# A nanobody against a Knr4/Smi1-like protein

A tryptophan on a helix, with a glutamate beside it, is the landmark of this site on a Knr4/Smi1-like domain-containing protein from Actinomycetota. The binder is a nanobody of 119 residues. Nothing here has been assayed: every structure and every effect on binding is a model's prediction.

Target sequence: MIEPFAGEDMFTGPAVDDALISKAEERLGYRLPSSYLDILRRMNGGLLRRRLCPTSFPTSWADDHFEVRSLLGIGGDHGIDSSGGRGSRDLISEWGYPDIGIVLFDMPSGGHDAVMLDYRDCGSGDEPAVVYIDEDRVPRRVARDFGEFLGLLGGQE

Starting nanobody: EVQLVESGGGLVQPGGSLRLSCAASGFTFSKTPMSWVRQAPGKGLEWVATISRRGKLTDYVDSVKGRFTISRDNAKKSLYLQMNSLRAEDTAVYYCAKAAFMRVSPESRGQGTLVTVSS

Modelled complex:
């Protein structure tokens, strides 16, 4: 598995254990993808090494891509499950994203766009798709699951 | 029709301060995240700062962090940029925008206000 992180930042949470995961899922109301949790067990969020996602549609960034900055972790003051103003629910409310799942990334745009896990069509045993949310707030699928999404990310070079 | 009118630009010495204002109409300002973008002479647009619709969350390009503060007043439909410790590299036309970070269509921004930082 290629190391996804360039380093820690303000979004890095405490070391991940089963209790932290169970608490986050209870707070969020969703089961978290195993591919995401596998990453978090190695490092609970942080600055990404590869940040550019190619797209087949124009974005606010370019004709053919957008950029993410950091993967959000769980727990602590800045985790996706937090209630202190920077959790996924707070981001959805403050930035006006569709309430379809979980905001999973910090964006260099400062919240103008987002990447979310989309739970609307997630059946039993299925992981949620990954969608891109741009200015129009219309979800556009970019990957069938989190693991595929990380595999799409490339370098800015 | 979306209208954004920037003001407050001018000539200032390095280390000085300016406060930019933007008056907005033609859309639901209080539900719209807002940005400042700038264009230096001969260069493309650069994102400067973004503020969430209720102002609880902000973010900035690294080169202005600690020096610039974005704010909004939803009752007055106004967006602001307080610029302190100005540097020559901050010289640009500054635009208020409701649009995306890197691609700002003319319909989603104002005409801009020029900031010149020069000794």
């Amino acid at each position: 598995m290629i190391e996804p992180f360039a380093g820690e930042d303000m979004f890095t949470g405490p070391a991940v254990d089963d209790a932290l995961i169970s608490k986050a899922e209870e707070r969020l109301g969703y089961r978290l993808p195993s591919s995401y949790l596998d990453i978090l067990r190695r490092m609970n969020g942080g600055l990404l090494r590869r940040r550019l996602c190619p797209t087949s549609f124009p974005t606010s960034w370019a004709d053919d891509h957008f950029e993410v900055r950091s993967l959000l972790g769980i727990g602590g003051d800045h985790g996706i499950d937090s209630s202190g103003g920077r959790g996924s629910r707070d981001l959805i409310s403050e930035w006006g994203y569709p309430d379809i799942g979980i905001v999973l990334f910090d964006m260099p745009s400062g919240g103008h766009d987002a990447v979310m896990l989309d739970y609307r069509d997630c059946g039993s045993g299925d992981e949620p798709a990954v969608v891109y949310i741009d200015e129009d707030r219309v979800p556009r699928r970019v990957a069938r699951d989190f693991g595929e999404f990380l595999g799409l990310l490339g370098g800015q070079e | 029709e979306v209208q954004l009118v920037e003001s407050g630009g001018g000539l200032v010495q390095p280390g000085g301060s300016l406060r930019l204002s933007c008056a907005a109409s033609g859309f639901t300002f209080s539900k719209t995240p807002m940005s400042w973008v700038r264009q230096a002479p001969g260069k493309g647009l650069e994102w400067v700062a973004t503020i969430s619709r209720r102002g609880k969350l902000t973010d900035y390009v690294d080169s202005v962090k600690g020096r610039f503060t974005i704010s909004r007043d939803n009752a007055k439909k106004s967006l602001y940029l307080q610029m302190n410790s100005l540097r020559a590299e901050d010289t640009a036309v500054y635009y208020c925008a409701k649009a995306a970070f890197m691609r700002v269509s003319p319909e989603s921004r104002g005409q801009g206000t020029l900031v010149t930082v020069s000794s």

Numbering runs sequentially along each chain and follows no antibody scheme. At the start, target Trp95 lies against binder Pro33, Thr50, Ser52 and Leu57, while the CDR2 loop gathers around target Glu94. CDR3 meets the target loops bearing Trp61, Ser109 and His112. Each candidate makes one edit to the current lead, the best design so far, and is compared with it.

Candidate 1. S52R replaces a CDR2 serine that hydrogen-bonds to target Glu94 and rests against both Glu94 and Trp95. The model suggests that the edit leaves affinity far lower than before. No reliable pose emerges, but arginine probably cannot fit the space that serine occupies.

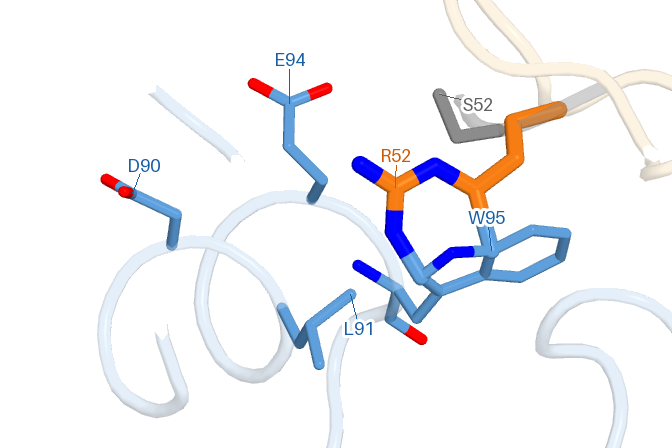
S52R beside target Asp90, Leu91, Glu94 and Trp95, with the old side chain gray, the new one orange and target residues blue. Here and below, any dashes link polar atoms that lie close in one sampled model; some don't hold up in repeat predictions, and the text doesn't count them.

Candidate 2. R53Q alters the next CDR2 residue, an arginine that hydrogen-bonds to the backbone of target Ser93, touches Glu94 and pairs with it backbone to backbone. Predicted affinity for the variant goes down. The complex cannot be placed with confidence, so loss of the Ser93 bond is only a possible cause.

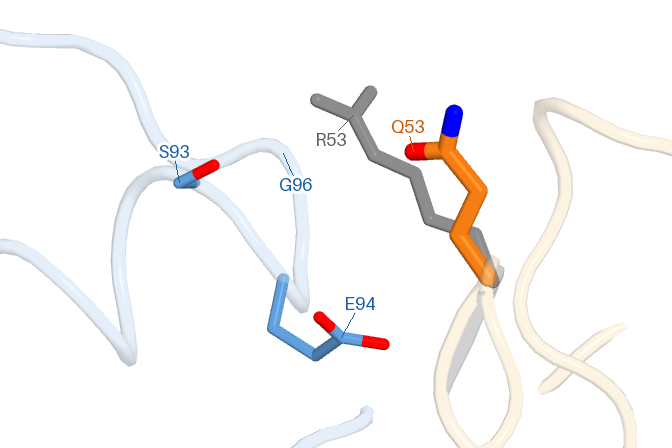
R53Q, laid onto the earlier design's pose, with target Ser93, Glu94 and Gly96.

Candidate 3. R54Y exchanges a CDR2 arginine that hydrogen-bonds to target Ser93 and holds Glu94 by a salt bridge, a backbone hydrogen bond and packing. For predicted binding, the edit is beneficial, and the variant becomes the current lead. Tyr54 keeps only the packing against Glu94, so the contacts do not explain the gain. Perhaps the arginine's bonds fail to repay the cost of immobilizing a long, well-hydrated side chain.

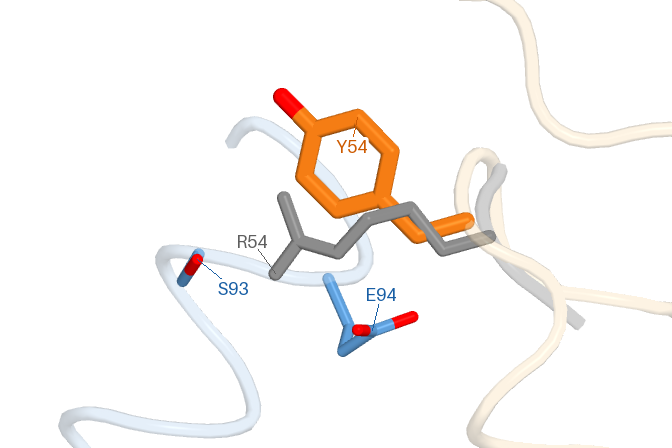
R54Y with target Ser93 and Glu94.

Candidate 4. S52I puts a branched hydrocarbon in place of the serine that bonds to target Glu94 and touches Trp95. Applied to this binder, it is expected to yield a much looser complex. The pose is uncertain; isoleucine adds bulk and removes the hydroxyl, and either could be responsible.

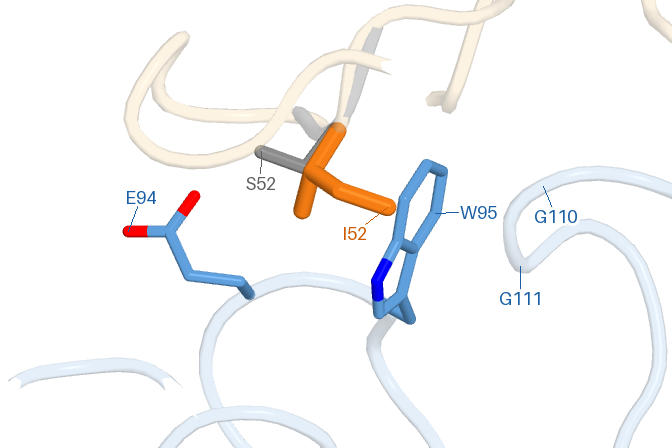
S52I, laid onto the earlier design's pose, with target Glu94, Trp95, Gly110 and Gly111.

Candidate 5. A100H enlarges a CDR3 alanine that, in the current lead, touches target Ser60. The model suggests that affinity stays about where it was, and the edit is not kept. His100 reaches target Ser60, Trp61, Ser109 and His112 and makes a backbone hydrogen bond to Glu135, while binder Asp59 loses contact with target Gly110. That loss, or the cost of burying a polar ring, may cancel the wider contact.

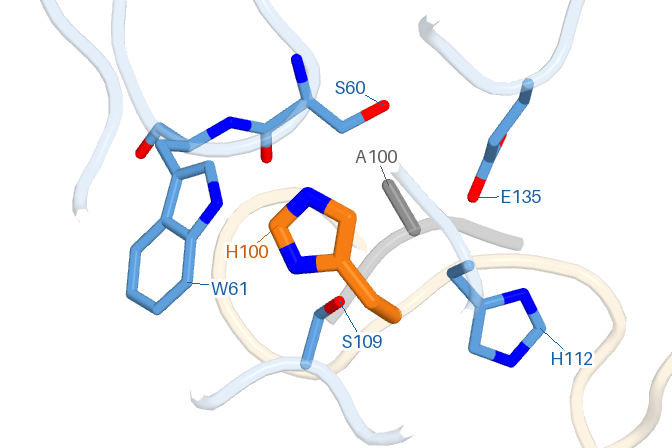
A100H with target Ser60, Trp61, Ser109, His112 and Glu135.

Candidate 6. G55K adds a long, charged side chain at a CDR2 glycine that only grazes target Glu94. Predicted affinity falls. Lys55 also makes scant contact with Glu94, so the interface offers no explanation. The loop may need a backbone shape that glycine adopts more easily.

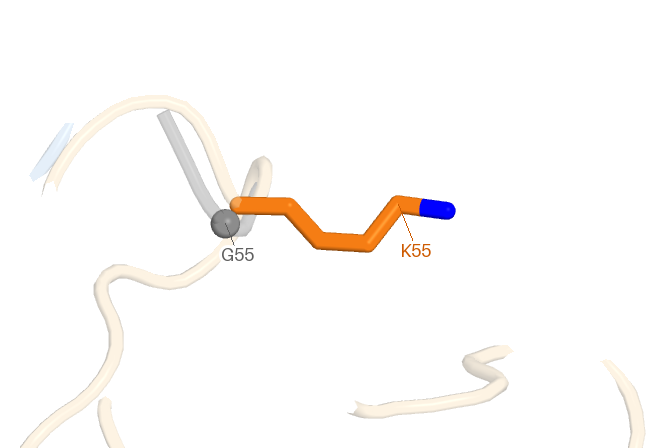
G55K, with no target residue near enough to be drawn.

Candidate 7. D59T removes the charge of a CDR2 aspartate that forms a salt bridge with target Arg69 and touches Gly110, but also lies near the like-charged Asp106. For modelled binding, the edit is essentially inconsequential, and Asp59 stays. Thr59 rests against target Ser109 and Gly110. In CDR3, Phe101 gains contact with target His112 and Met102 a backbone bond with Ser60, which binder Ala100 no longer touches. These gains and the relief of repulsion plausibly balance the losses.

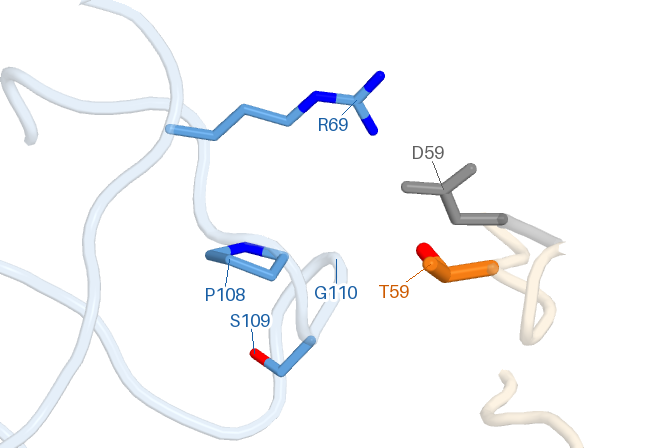
D59T with target Arg69, Pro108, Ser109 and Gly110.

Candidate 8. A99N places an amide on a CDR3 alanine that scarcely reaches target His112 and Glu135. The edit yields a binder predicted to be tighter, and it joins Tyr54 in the current lead. Asn99 lies against His112 and hydrogen-bonds to it through both backbone and side chain, and binder Phe101 also meets that histidine. Engaging His112 appears to outweigh two losses, the bond from binder Arg53 to target Ser93 and the contact of binder Ala100 with target Ser60.

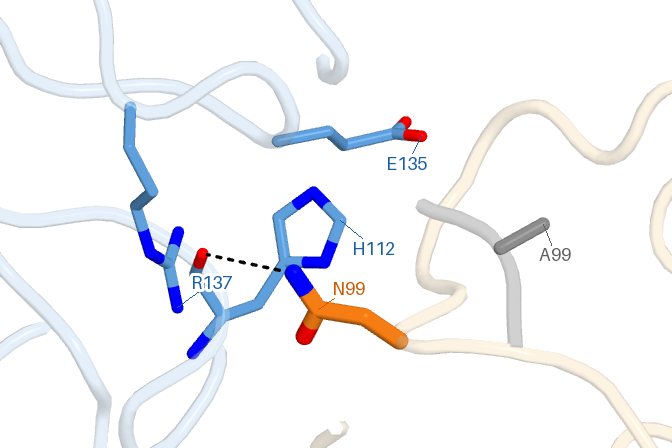
A99N, with the old binder laid onto the new pose, beside target His112, Glu135 and Arg137.

Candidate 9. S52N substitutes an amide for the hydroxyl of the serine that bonds to target Glu94 alongside Trp95. The model suggests that this leaves affinity far lower, and it gives no trustworthy pose. Asparagine can also donate hydrogen bonds, so polarity alone seems insufficient; size and geometry probably matter.

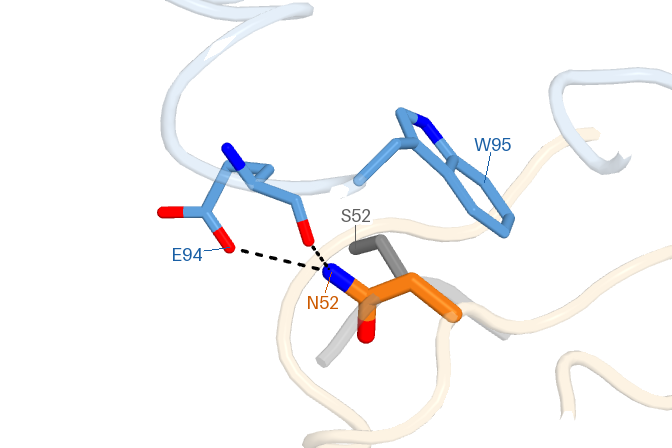
S52N with target Glu94 and Trp95.

Candidate 10. R53Y replaces an arginine that now touches target Glu94 and shares a backbone hydrogen bond with it. Predicted affinity for the variant drops. Tyr53 preserves both contacts and extends to target Trp95 and Gly96, while binder Phe101 picks up target Pro108. The contacts do not account for the decline, though arginine's charge or reach may supply something that both tyrosine and glutamine lack.

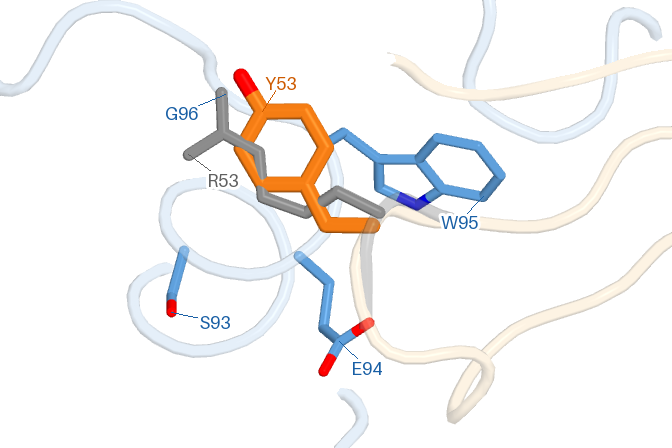
R53Y with target Ser93, Glu94, Trp95 and Gly96.

Candidate 11. D59L sets a nonpolar side chain where aspartate pairs with target Arg69 and touches Gly110. For computed binding, the edit is harmful. Leu59 forfeits the salt bridge and hardly meets Gly110, and binder Arg103 loses its bond to the backbone of target Ala62. Unlike threonine, leucine seems to offer no packing in compensation.

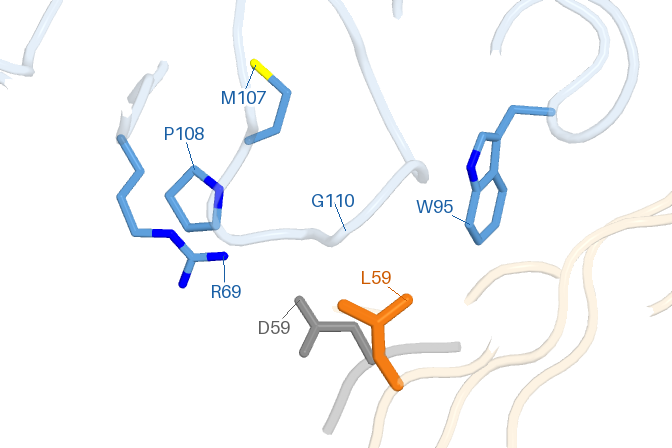
D59L with target Arg69, Trp95, Met107, Pro108 and Gly110.

Candidate 12. S52R returns, now in a binder carrying Tyr54 and Asn99, where the serine still bonds to target Glu94 and touches Trp95. The edit yields a far looser binder in the prediction, again without a dependable pose. The intervening edits apparently make no room for arginine.

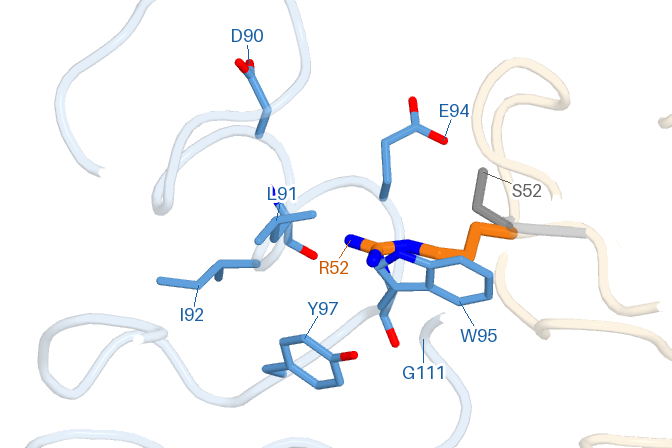
S52R, laid onto the earlier design's pose, with target residues including Leu91, Glu94, Trp95 and Tyr97.

Candidate 13. Y54S trades the tyrosine lying against target Glu94 for a much shorter hydroxyl side chain. The model suggests that affinity is higher than before, and the variant becomes the current lead. Ser54 hydrogen-bonds to Glu94 through both backbone and side chain. Binder Arg53 regains its bond to target Ser93, although binder Lys56 loses a backbone bond to Glu94. A short donor probably secures the glutamate with little sacrifice of side-chain freedom.

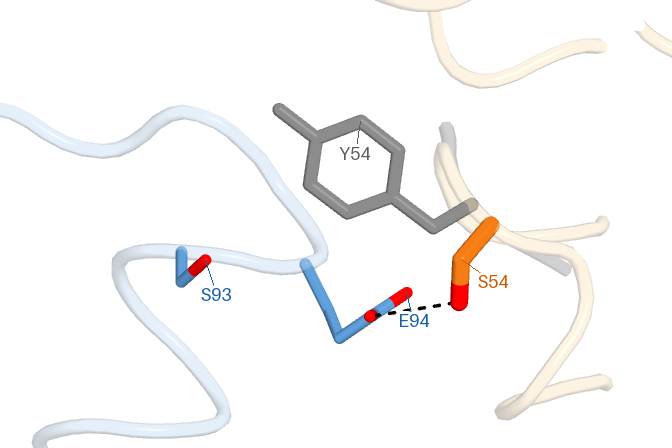
Y54S with target Ser93 and Glu94.

Candidate 14. N99G removes the side chain of the CDR3 asparagine, which in the current lead rests against target His112 and bonds to it through the binder's backbone. Predicted affinity goes down. Gly99 retains the backbone bond but loses the packing, which suggests that the side chain itself contributes. Greater loop flexibility may add to the cost.

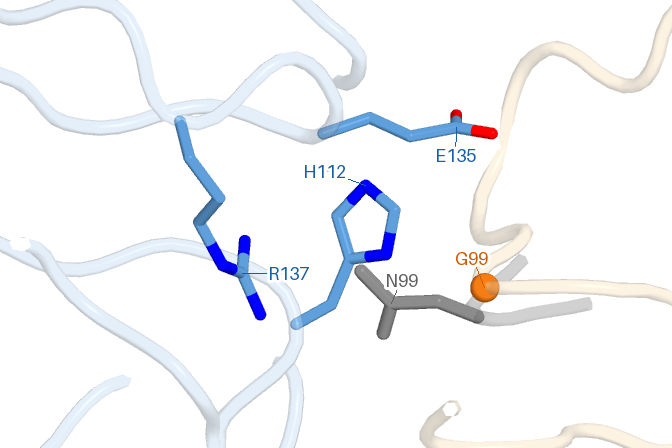
N99G with target His112, Glu135 and Arg137.

Candidate 15. S52Y keeps a hydroxyl but mounts it on an aromatic ring, at the serine that bonds to target Glu94 and adjoins Trp95. For predicted binding, the edit is very harmful. No pose is reliable enough to read, but the ring is presumably too large and carries its hydroxyl too far out to stand in for serine's.

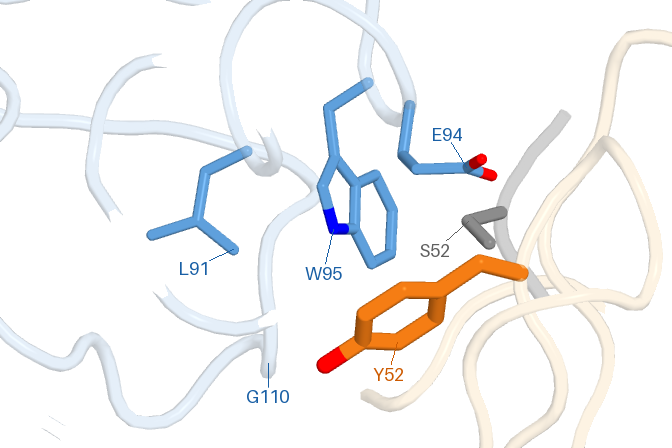
S52Y with target Leu91, Glu94, Trp95 and Gly110.

Candidate 16. S54H brings an imidazole ring to the position where serine bonds to target Glu94 by backbone and side chain. Applied to this binder, it is predicted to loosen binding. His54 makes both kinds of bond and adds packing against Glu94, so the contacts leave the result unexplained. The larger ring may bond with poorer geometry.

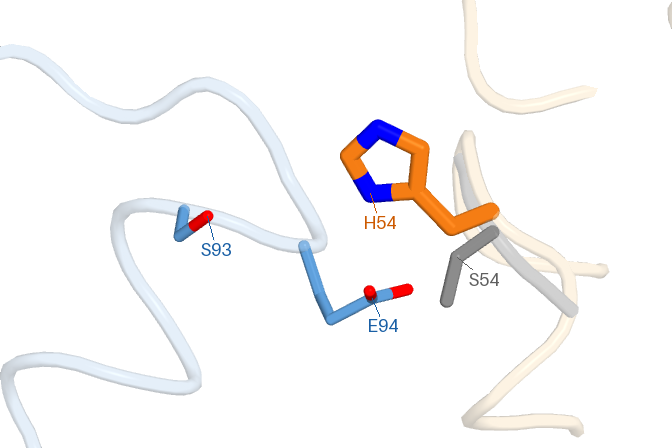
S54H with target Ser93 and Glu94.

Candidate 17. P33G changes the CDR1 proline whose ring lies against target Trp95. The model suggests that the edit leaves affinity far lower than before. Gly33 makes almost no contact with the tryptophan, and binder Asn99 loses its packing against target His112. Proline likely provides both a nonpolar face for the indole and a stiff backbone that helps position nearby loops.

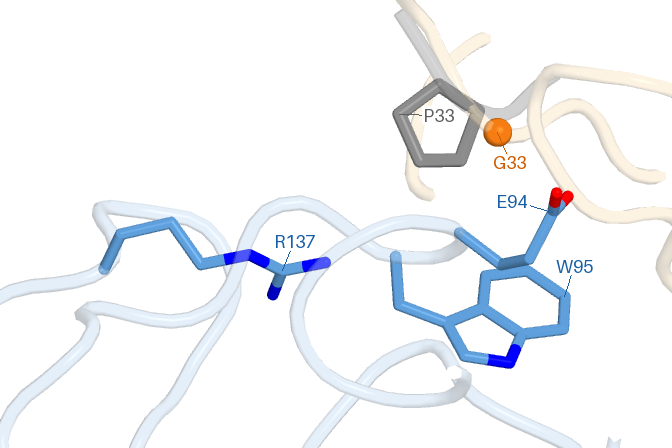
P33G with target Glu94, Trp95 and Arg137.

Candidate 18. S54K offers target Glu94 a positive charge in place of the serine that hydrogen-bonds to it. Predicted affinity for the variant falls sharply. Lys54 keeps the backbone bond and lies against Glu94, but it loses the side-chain bond and forms no salt bridge. As with the original arginine, a long, flexible cation seems ill suited to this position.

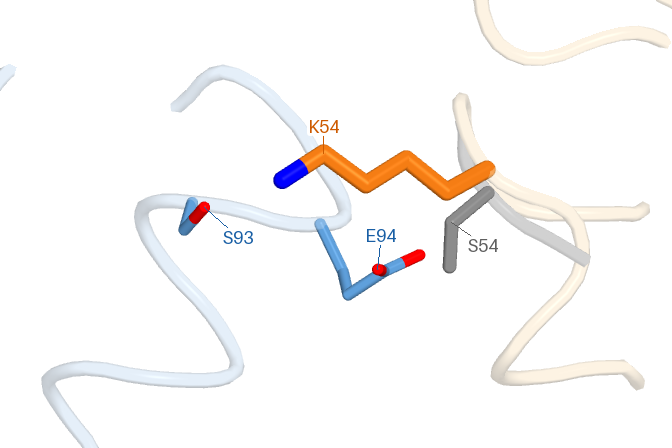
S54K with target Ser93 and Glu94.

The best design overall is candidate 13, which differs from the start by R54S, reached by way of tyrosine, and A99N. It is predicted to bind far better than the starting nanobody, and its interface is modelled with confidence.

Final nanobody: EVQLVESGGGLVQPGGSLRLSCAASGFTFSKTPMSWVRQAPGKGLEWVATISRSGKLTDYVDSVKGRFTISRDNAKKSLYLQMNSLRAEDTAVYYCAKNAFMRVSPESRGQGTLVTVSS

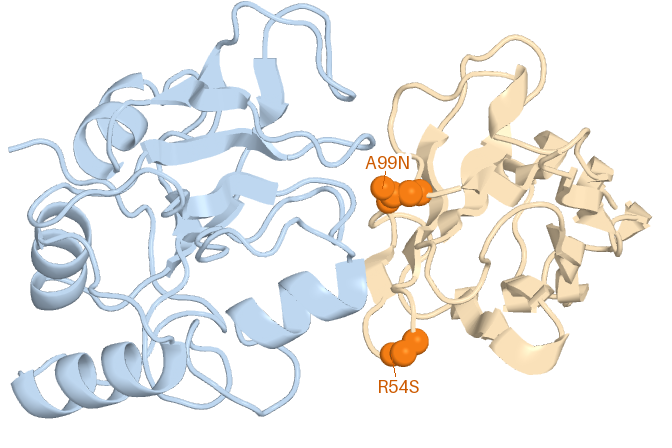
The whole final complex, with the target pale blue, the binder pale orange and the side chains that differ from the start as orange spheres.

The predictions favor a binder that fits closely around target Glu94 and Trp95. Small hydroxyl side chains at binder positions 52 and 54 hydrogen-bond to the glutamate, while proline at 33 lies against the tryptophan. Within CDR2, arginine is preferred to glutamine or tyrosine at 53, and glycine to lysine at 55. Position 59 accepts aspartate, which pairs with target Arg69, or threonine, which packs nearby, and fares worse with leucine.

In CDR3, the predictions favor asparagine over alanine or glycine at 99, where it engages target His112. Binder Phe101 and Met102 cover target Trp61, and binder Arg103 pairs with target Asp63, although no candidate tests those positions. The edits to avoid most are larger side chains at 52, glycine at 33 and lysine at 54. Neither an opposite charge beside Glu94 nor a broader set of contacts is enough to raise predicted affinity; this site appears to prefer compact polar groups held at the proper distance from their partners.